# An antibody Fv against a bacterial ABM domain

The site on this bacterial ABM domain-containing protein posed a mixed chemical problem. Along a helical face, the acidic Glu57, Asp60 and Glu71 and the polar Gln56 and Gln64 lay among nonpolar Phe59, Val67 and Pro68. A binder had to cover the greasy surface without stranding the polar groups.

Target: MAILMIHDVSDGRLAEYDRVIKALEAAGQGNPPGRLSHVAARKGDGYLVVDVWESQEAFDRFGQTLVPLLEQAGGRVPTPQIHPVHNVIKGA

Starting Fv: VH: EVKLLESGGGLVQPGGSLKLSCAASGFNFRYSNMNWVRQAPGKGLEWIGEINYNGKTINYTPSLKDKFIISRDNAKNTLYLQMIKVRSEDTALYYCVRTAIFTYAIYSWGQGTLVTVSA VL: QAVVTQESALTTSPGETVTLTCRSSTGAVPDGFHTNWVQEKPDHLFTGLIGGVGSRLPGVPARFSGSLIGDKAALTITGAQTEDEAIYFCALVQNGIFVFGGGTKLTVL

Each chain is numbered sequentially, and residues without a VH or VL label belong to the target. All structures and outcomes here were predicted, and none was measured. Each step mutated the parent, meaning the best design so far.

## The rim and the Gln56–Asp60 patch

Step 1 scored VH Arg30Lys + VH Thr103Val + VL Ser55Pro; the predicted verdict was strongly detrimental. No reliable complex emerged. VH Thr103, in CDR-H3, had lain against Gln56, Phe59 and Asp60 and hydrogen-bonded to Asp60, while VL Ser55 had touched Gln56. Both hydroxyls were removed, but no single mutation could be blamed.

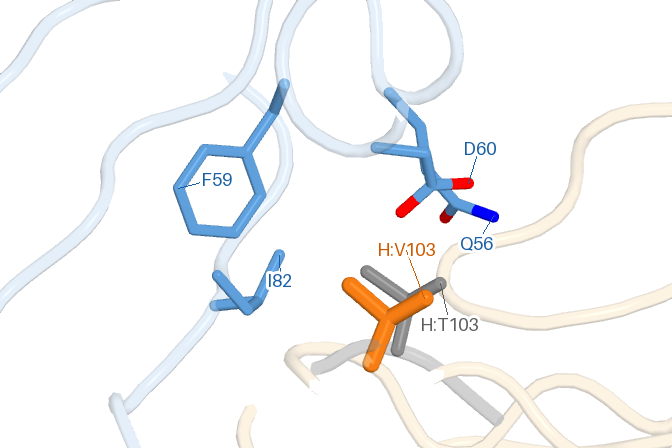
VH Thr103Val near Gln56, Phe59, Asp60 and Ile82, with the old side chain gray, the new one orange and target residues blue. These views use one predicted model apiece and draw its polar contacts as dashes; the description keeps to bonds found in a majority of the models.

In step 2, VH Arg30Tyr + VH Tyr107Leu, predicted recognition was intact. VH Tyr30 gained packing and a hydrogen bond at Glu71. VH Leu107 gave up the tyrosine's hydrogen bond to Asp60, and VH Ala100 and Thr103 also lost that aspartate. Gain and loss may have cancelled, and the parent stayed.

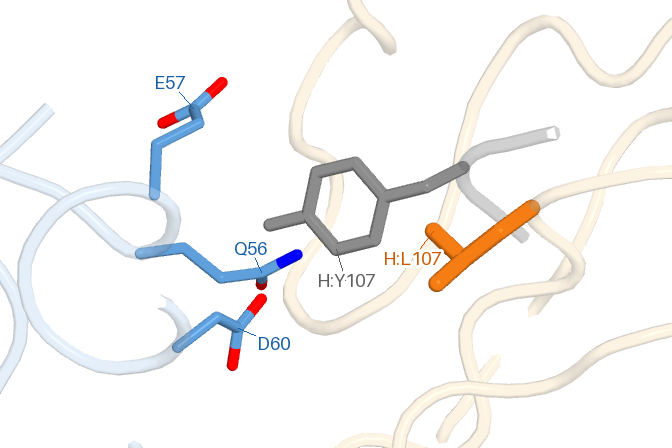
VH Tyr107Leu near Gln56, Glu57 and Asp60.

With VH Ser32Gln + VL Gly51Asp + VL Ser55Gly, step 3 was expected to underperform the parent badly. Its docking was uncertain. VH Ser32 had only grazed Gln64, but framework residue VL Gly51 had made a backbone hydrogen bond to Gln56, which VL Ser55 also touched. A new carboxylate there may have been crowded or repelled by the acidic helix.

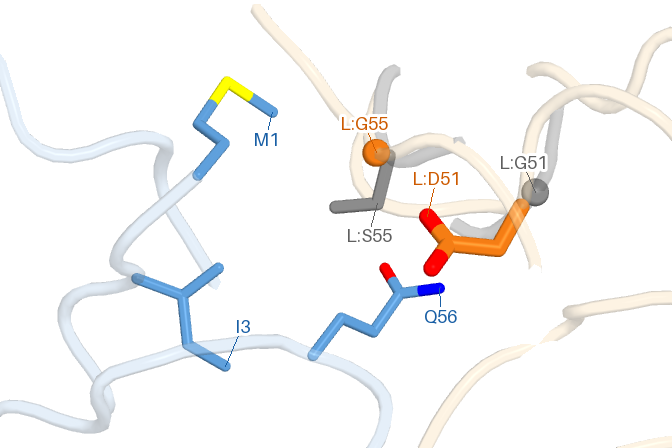
VL Ser55Gly and VL Gly51Asp, laid onto the parent's pose, near Met1, Ile3 and Gln56.

Step 4 tested VH Ala100Leu + VL Pro58Phe, a pair predicted to be inconsequential and not kept. VH Leu100 still rested on Asp60, whereas VL Phe58 largely lost the proline's contact with Glu57. VH Arg98 gained a salt bridge to Asp60 as VH Thr103 lost its hydrogen bond, suggesting that the carboxylate could exchange partners.

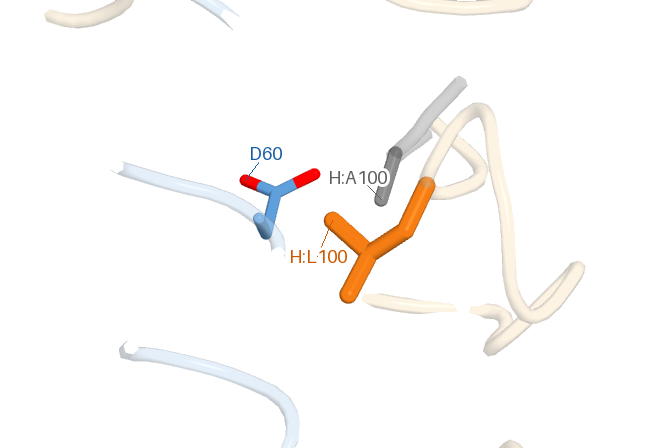
VH Ala100Leu beside Asp60.

## The heavy-chain loops along the helix

In step 5, VH Asn52Ser left modelled recognition essentially unchanged. Neither side chain at this CDR-H2 position held a steady target contact, so there was probably little to gain or lose. The parent was retained.

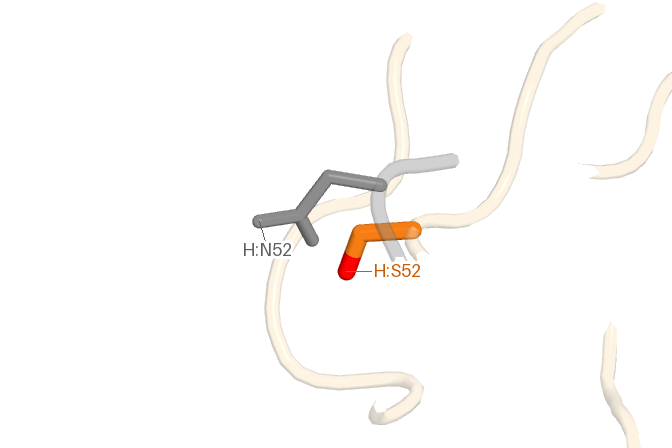
VH Asn52Ser, with no target residue close enough to draw.

Step 6, carrying VH Asn54Arg + VL Gly54Lys + VL Ser55Lys, was predicted to fall far behind the parent. It found no dependable binding mode. Previously VH Asn54 had hydrogen-bonded to Glu71, VL Gly54 had brushed Met1 and VL Ser55 had met Gln56. Positive charge might seem to suit this acidic site, but the long side chains may not have fitted.

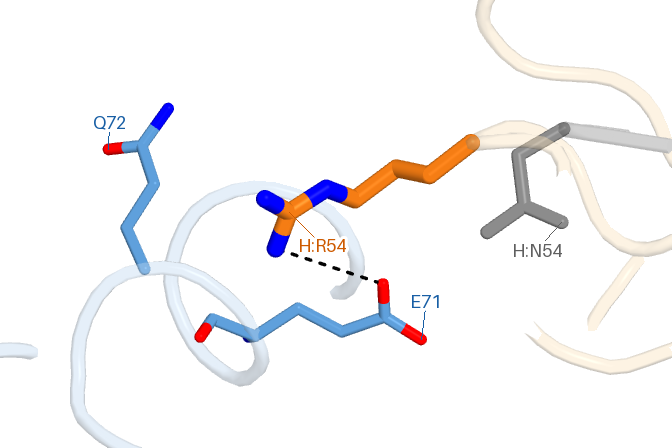
VH Asn54Arg near Glu71 and Gln72.

Step 7 evaluated VH Tyr31Asn + VL Asp31Val + VL Gly32Asn; the computed effect was negligible, and the parent stood. VH Asn31 kept the tyrosine's packing on Gln64 and Pro68 and added a hydrogen bond to the Gln64 backbone. In CDR-L1, VL Val31 traded a hydrogen bond to His83 for contact with Pro84, and VL Asn32 settled against His83. These edges appeared to accept varied chemistry.

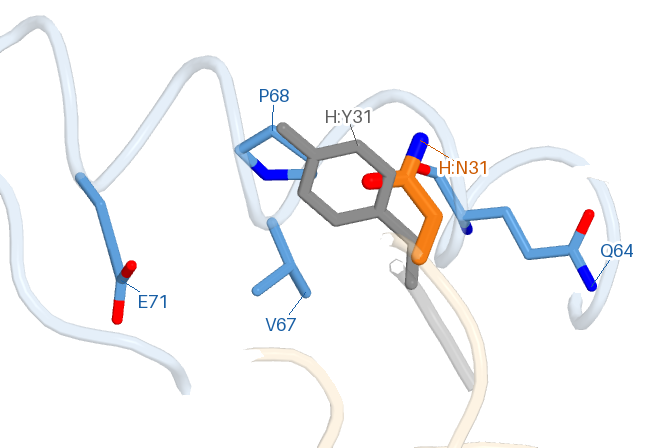
VH Tyr31Asn near Gln64, Val67, Pro68 and Glu71.

In step 8, VH Tyr53Ile + VH Thr103Leu, predicted recognition was much poorer. The complex could not be modelled with confidence. VH Tyr53 had covered Val67 and hydrogen-bonded to Glu71, and VH Thr103 had bonded to Asp60. Neither aliphatic replacement could offer a side-chain hydrogen bond, though their effects were inseparable here.

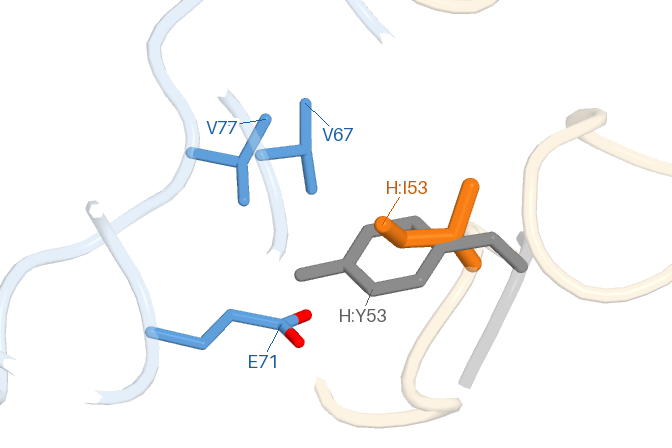
VH Tyr53Ile near Val67, Glu71 and Val77.

With VH Ser32Leu + VH Thr103His + VL Ser55Tyr, step 9 was expected to bind far more weakly than the parent. No trustworthy pose remained. Small hydroxyl residues beside Gln64, Asp60 and Gln56, respectively, had all become bulkier, so crowding was a plausible cause.

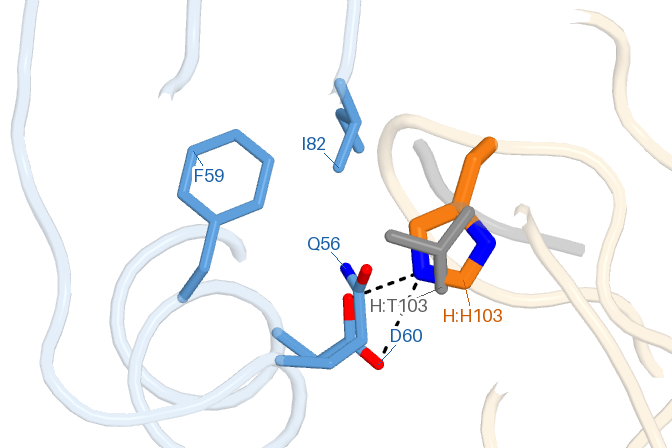
VH Thr103His near Gln56, Phe59, Asp60 and Ile82.

## CDR-H3 and its neighbours

Step 10 scored VH Tyr31Trp + VH Phe102Leu; the prediction was neutral, leaving the parent in place. VH Trp31 lay on Gln64 and Pro68 as tyrosine had. VH Leu102 held Phe59, Gly63 and Val67 but no longer reached Pro78 or Pro80. Covering the helical part of this nonpolar patch was apparently sufficient.

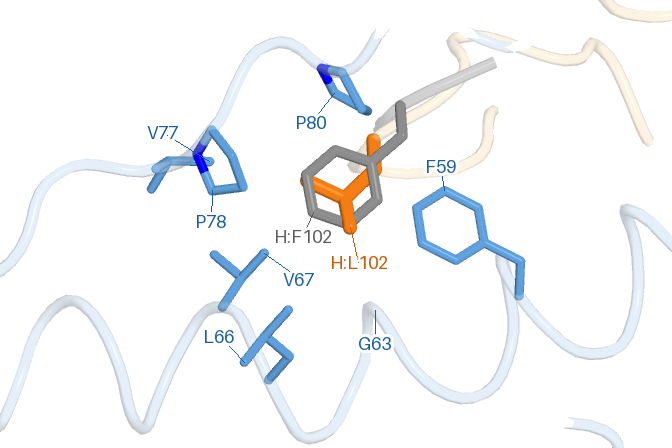
VH Phe102Leu near Phe59, Gly63, Val67, Pro78 and Pro80.

In step 11, VH Ala100Gly, predicted recognition was far better, and the variant became the parent. Alanine had pressed on Asp60, whereas glycine hardly touched it. VH Ile101 now packed there, VH Asn28 reached Gln64 and VH Tyr31 reached Val67, although the VH Asn54–Glu71 hydrogen bond and the VH Phe102–Pro80 contact disappeared. Since leucine had been tolerated in step 4, glycine's backbone freedom seemed a likelier explanation than size alone.

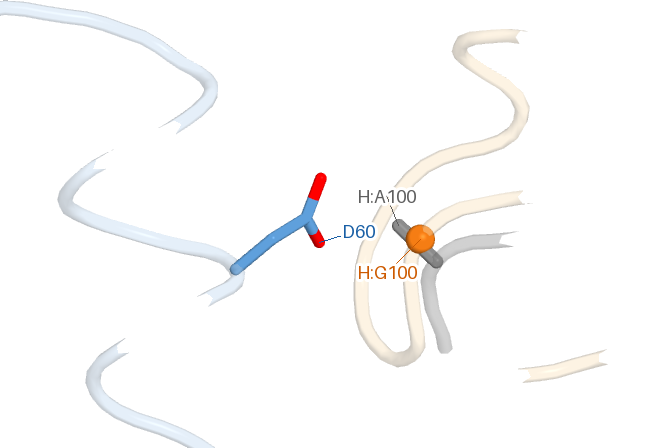
VH Ala100Gly beside Asp60.

With VH Tyr31Trp + VH Ile101Leu, step 12 was predicted to trail this new parent by a wide margin. VH Leu101 kept the backbone hydrogen bond to Asp60, but its packing shifted from Asp60 and Val67 to Gly63. VH Trp31 also lacked the parent's Val67 contact. Tryptophan had been tolerated in step 10, which cast suspicion on the leucine, though the background had changed.

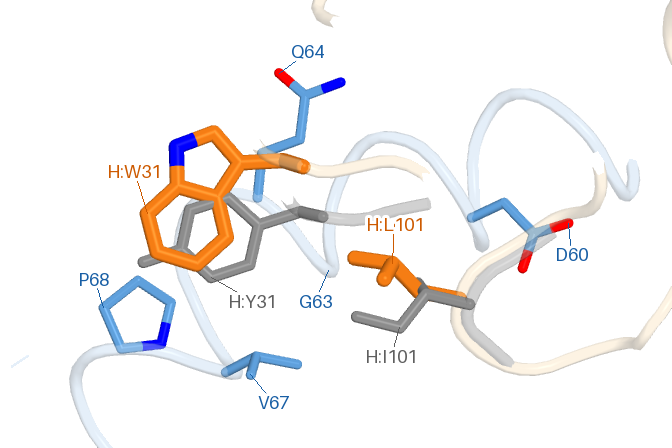
VH Tyr31Trp and VH Ile101Leu near Asp60, Gly63, Gln64, Val67 and Pro68.

## Where VH and VL meet the target

Step 13 tested VH Ala105Ser + VL Val53Tyr; the predicted verdict was beneficial, and both were carried forward. VH Ser105 only skimmed Gln56 and Asp60. In CDR-L2, VL Tyr53 kept Ile82 and exchanged His83 and Pro84 for Ile3 and Gln56, while VH Tyr31 gained hydrogen bonds to Glu71 and the Gln64 backbone. The ring may have helped by spanning strand and helix, but it was not tested alone.

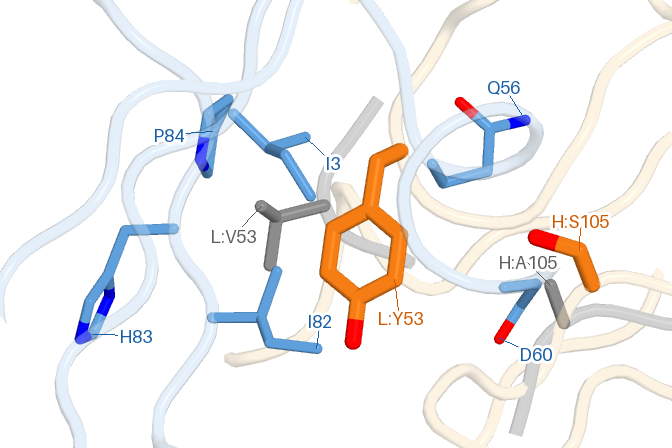
VL Val53Tyr and VH Ala105Ser near Ile3, Gln56, Asp60, Ile82, His83 and Pro84.

In step 14, VH Ile101Tyr, modelled recognition was far poorer. No convincing complex formed. Isoleucine had fitted against Gly63 and Val67 while its backbone bonded to Asp60. Together with step 12, this suggested a need for its compact, β-branched shape.

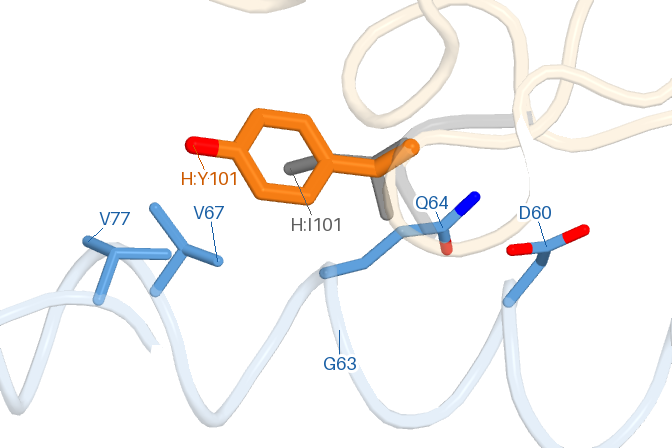
VH Ile101Tyr near Asp60, Gly63, Gln64, Val67 and Val77.

With VH Thr103Leu alone, step 15 was expected to underperform the parent severely. Again the pose was unresolved. Threonine had touched Gln56 and bonded to Asp60 through both backbone and side chain. Because steps 2 and 4 had tolerated losing its hydrogen bond, the position probably demanded a small polar shape as well, consistent with the valine and histidine variants.

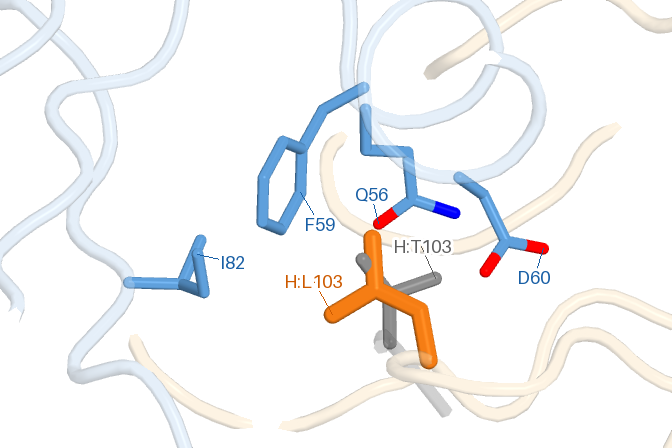
VH Thr103Leu near Gln56, Phe59, Asp60 and Ile82.

Step 16 scored VH Tyr104His + VL His34Tyr + VL Leu57Asn; the set was predicted to be beneficial and became the parent. Before and after, VH 104 and VL 34 had no steady target contact, and VL 57 merely grazed Gln56. Direct contacts therefore did not explain the gain. An indirect effect was possible, since VH Tyr107 acquired hydrogen bonds to the Gln56 and Glu57 backbones.

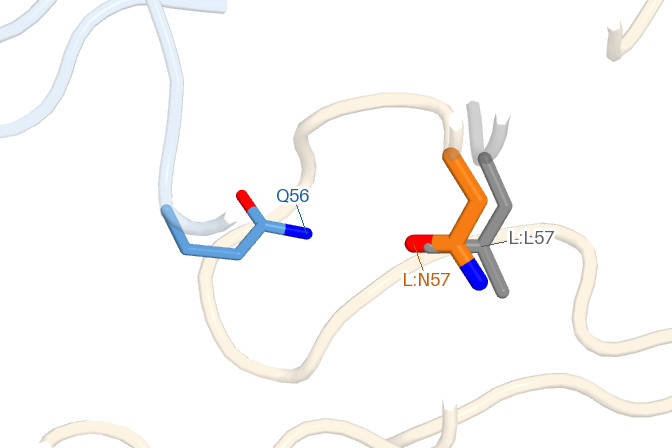
VL Leu57Asn beside Gln56.

In step 17, VH Phe102Ser, predicted recognition was much worse, and the parent remained. Serine kept Phe59 and the backbone hydrogen bond to Asp60 but lost Gly63, Val67 and Pro78. New hydrogen bonds elsewhere did not compensate. Given leucine's tolerance in step 10, nonpolar bulk seemed more important than aromaticity.

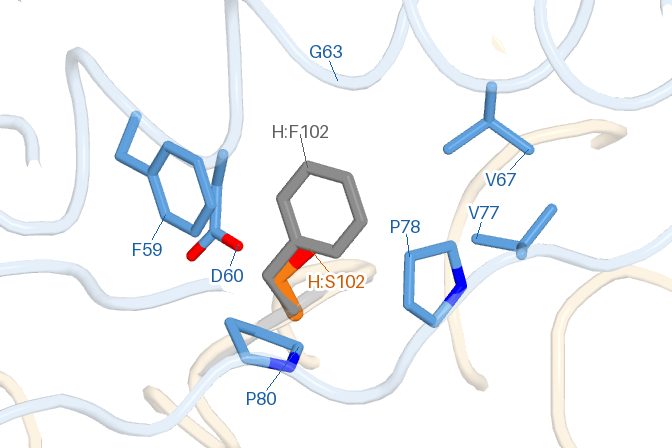
VH Phe102Ser near Phe59, Asp60, Gly63, Val67 and Pro78.

## The whole interface

The best design came from step 16 and combined VH Ala100Gly + VH Tyr104His + VH Ala105Ser + VL His34Tyr + VL Val53Tyr + VL Leu57Asn. Its interface was modelled confidently, and its predicted binding was far better than that of the starting Fv.

Final Fv: VH: EVKLLESGGGLVQPGGSLKLSCAASGFNFRYSNMNWVRQAPGKGLEWIGEINYNGKTINYTPSLKDKFIISRDNAKNTLYLQMIKVRSEDTALYYCVRTGIFTHSIYSWGQGTLVTVSA VL: QAVVTQESALTTSPGETVTLTCRSSTGAVPDGFYTNWVQEKPDHLFTGLIGGYGSRNPGVPARFSGSLIGDKAALTITGAQTEDEAIYFCALVQNGIFVFGGGTKLTVL

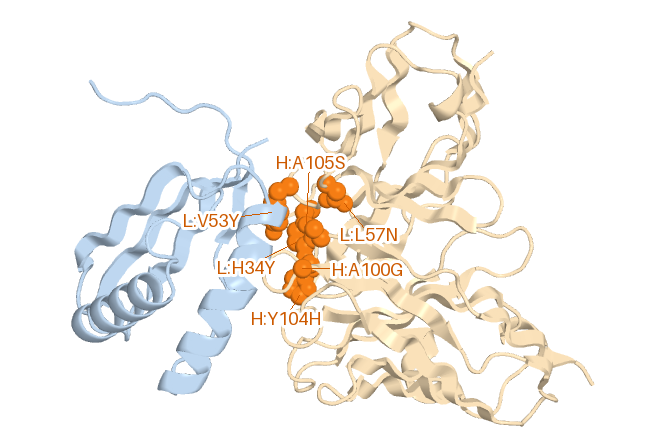
The final complex, with the target pale blue, the binder pale orange and side chains that differ from the start as orange spheres.

The predictions favored an interface centred on CDR-H3: glycine at VH 100, isoleucine at VH 101 against Val67, a sizeable hydrophobe at VH 102 over Phe59 and Gly63, and threonine at VH 103 bonding to Asp60. VH Tyr107 added hydrogen bonds nearby, and VL Tyr53 covered Ile82. Toward the rim, VH Arg30 and Tyr31 engaged Glu71 but appeared replaceable.

The predictions argued against a ring at VH 101, a small polar residue at VH 102 and a larger hydrophobe at VH 103. They also favored keeping VL Ser55, which finally hydrogen-bonded to Gln56 and the Met1 backbone. Every variant that replaced it lost a reliable pose, though always alongside other mutations.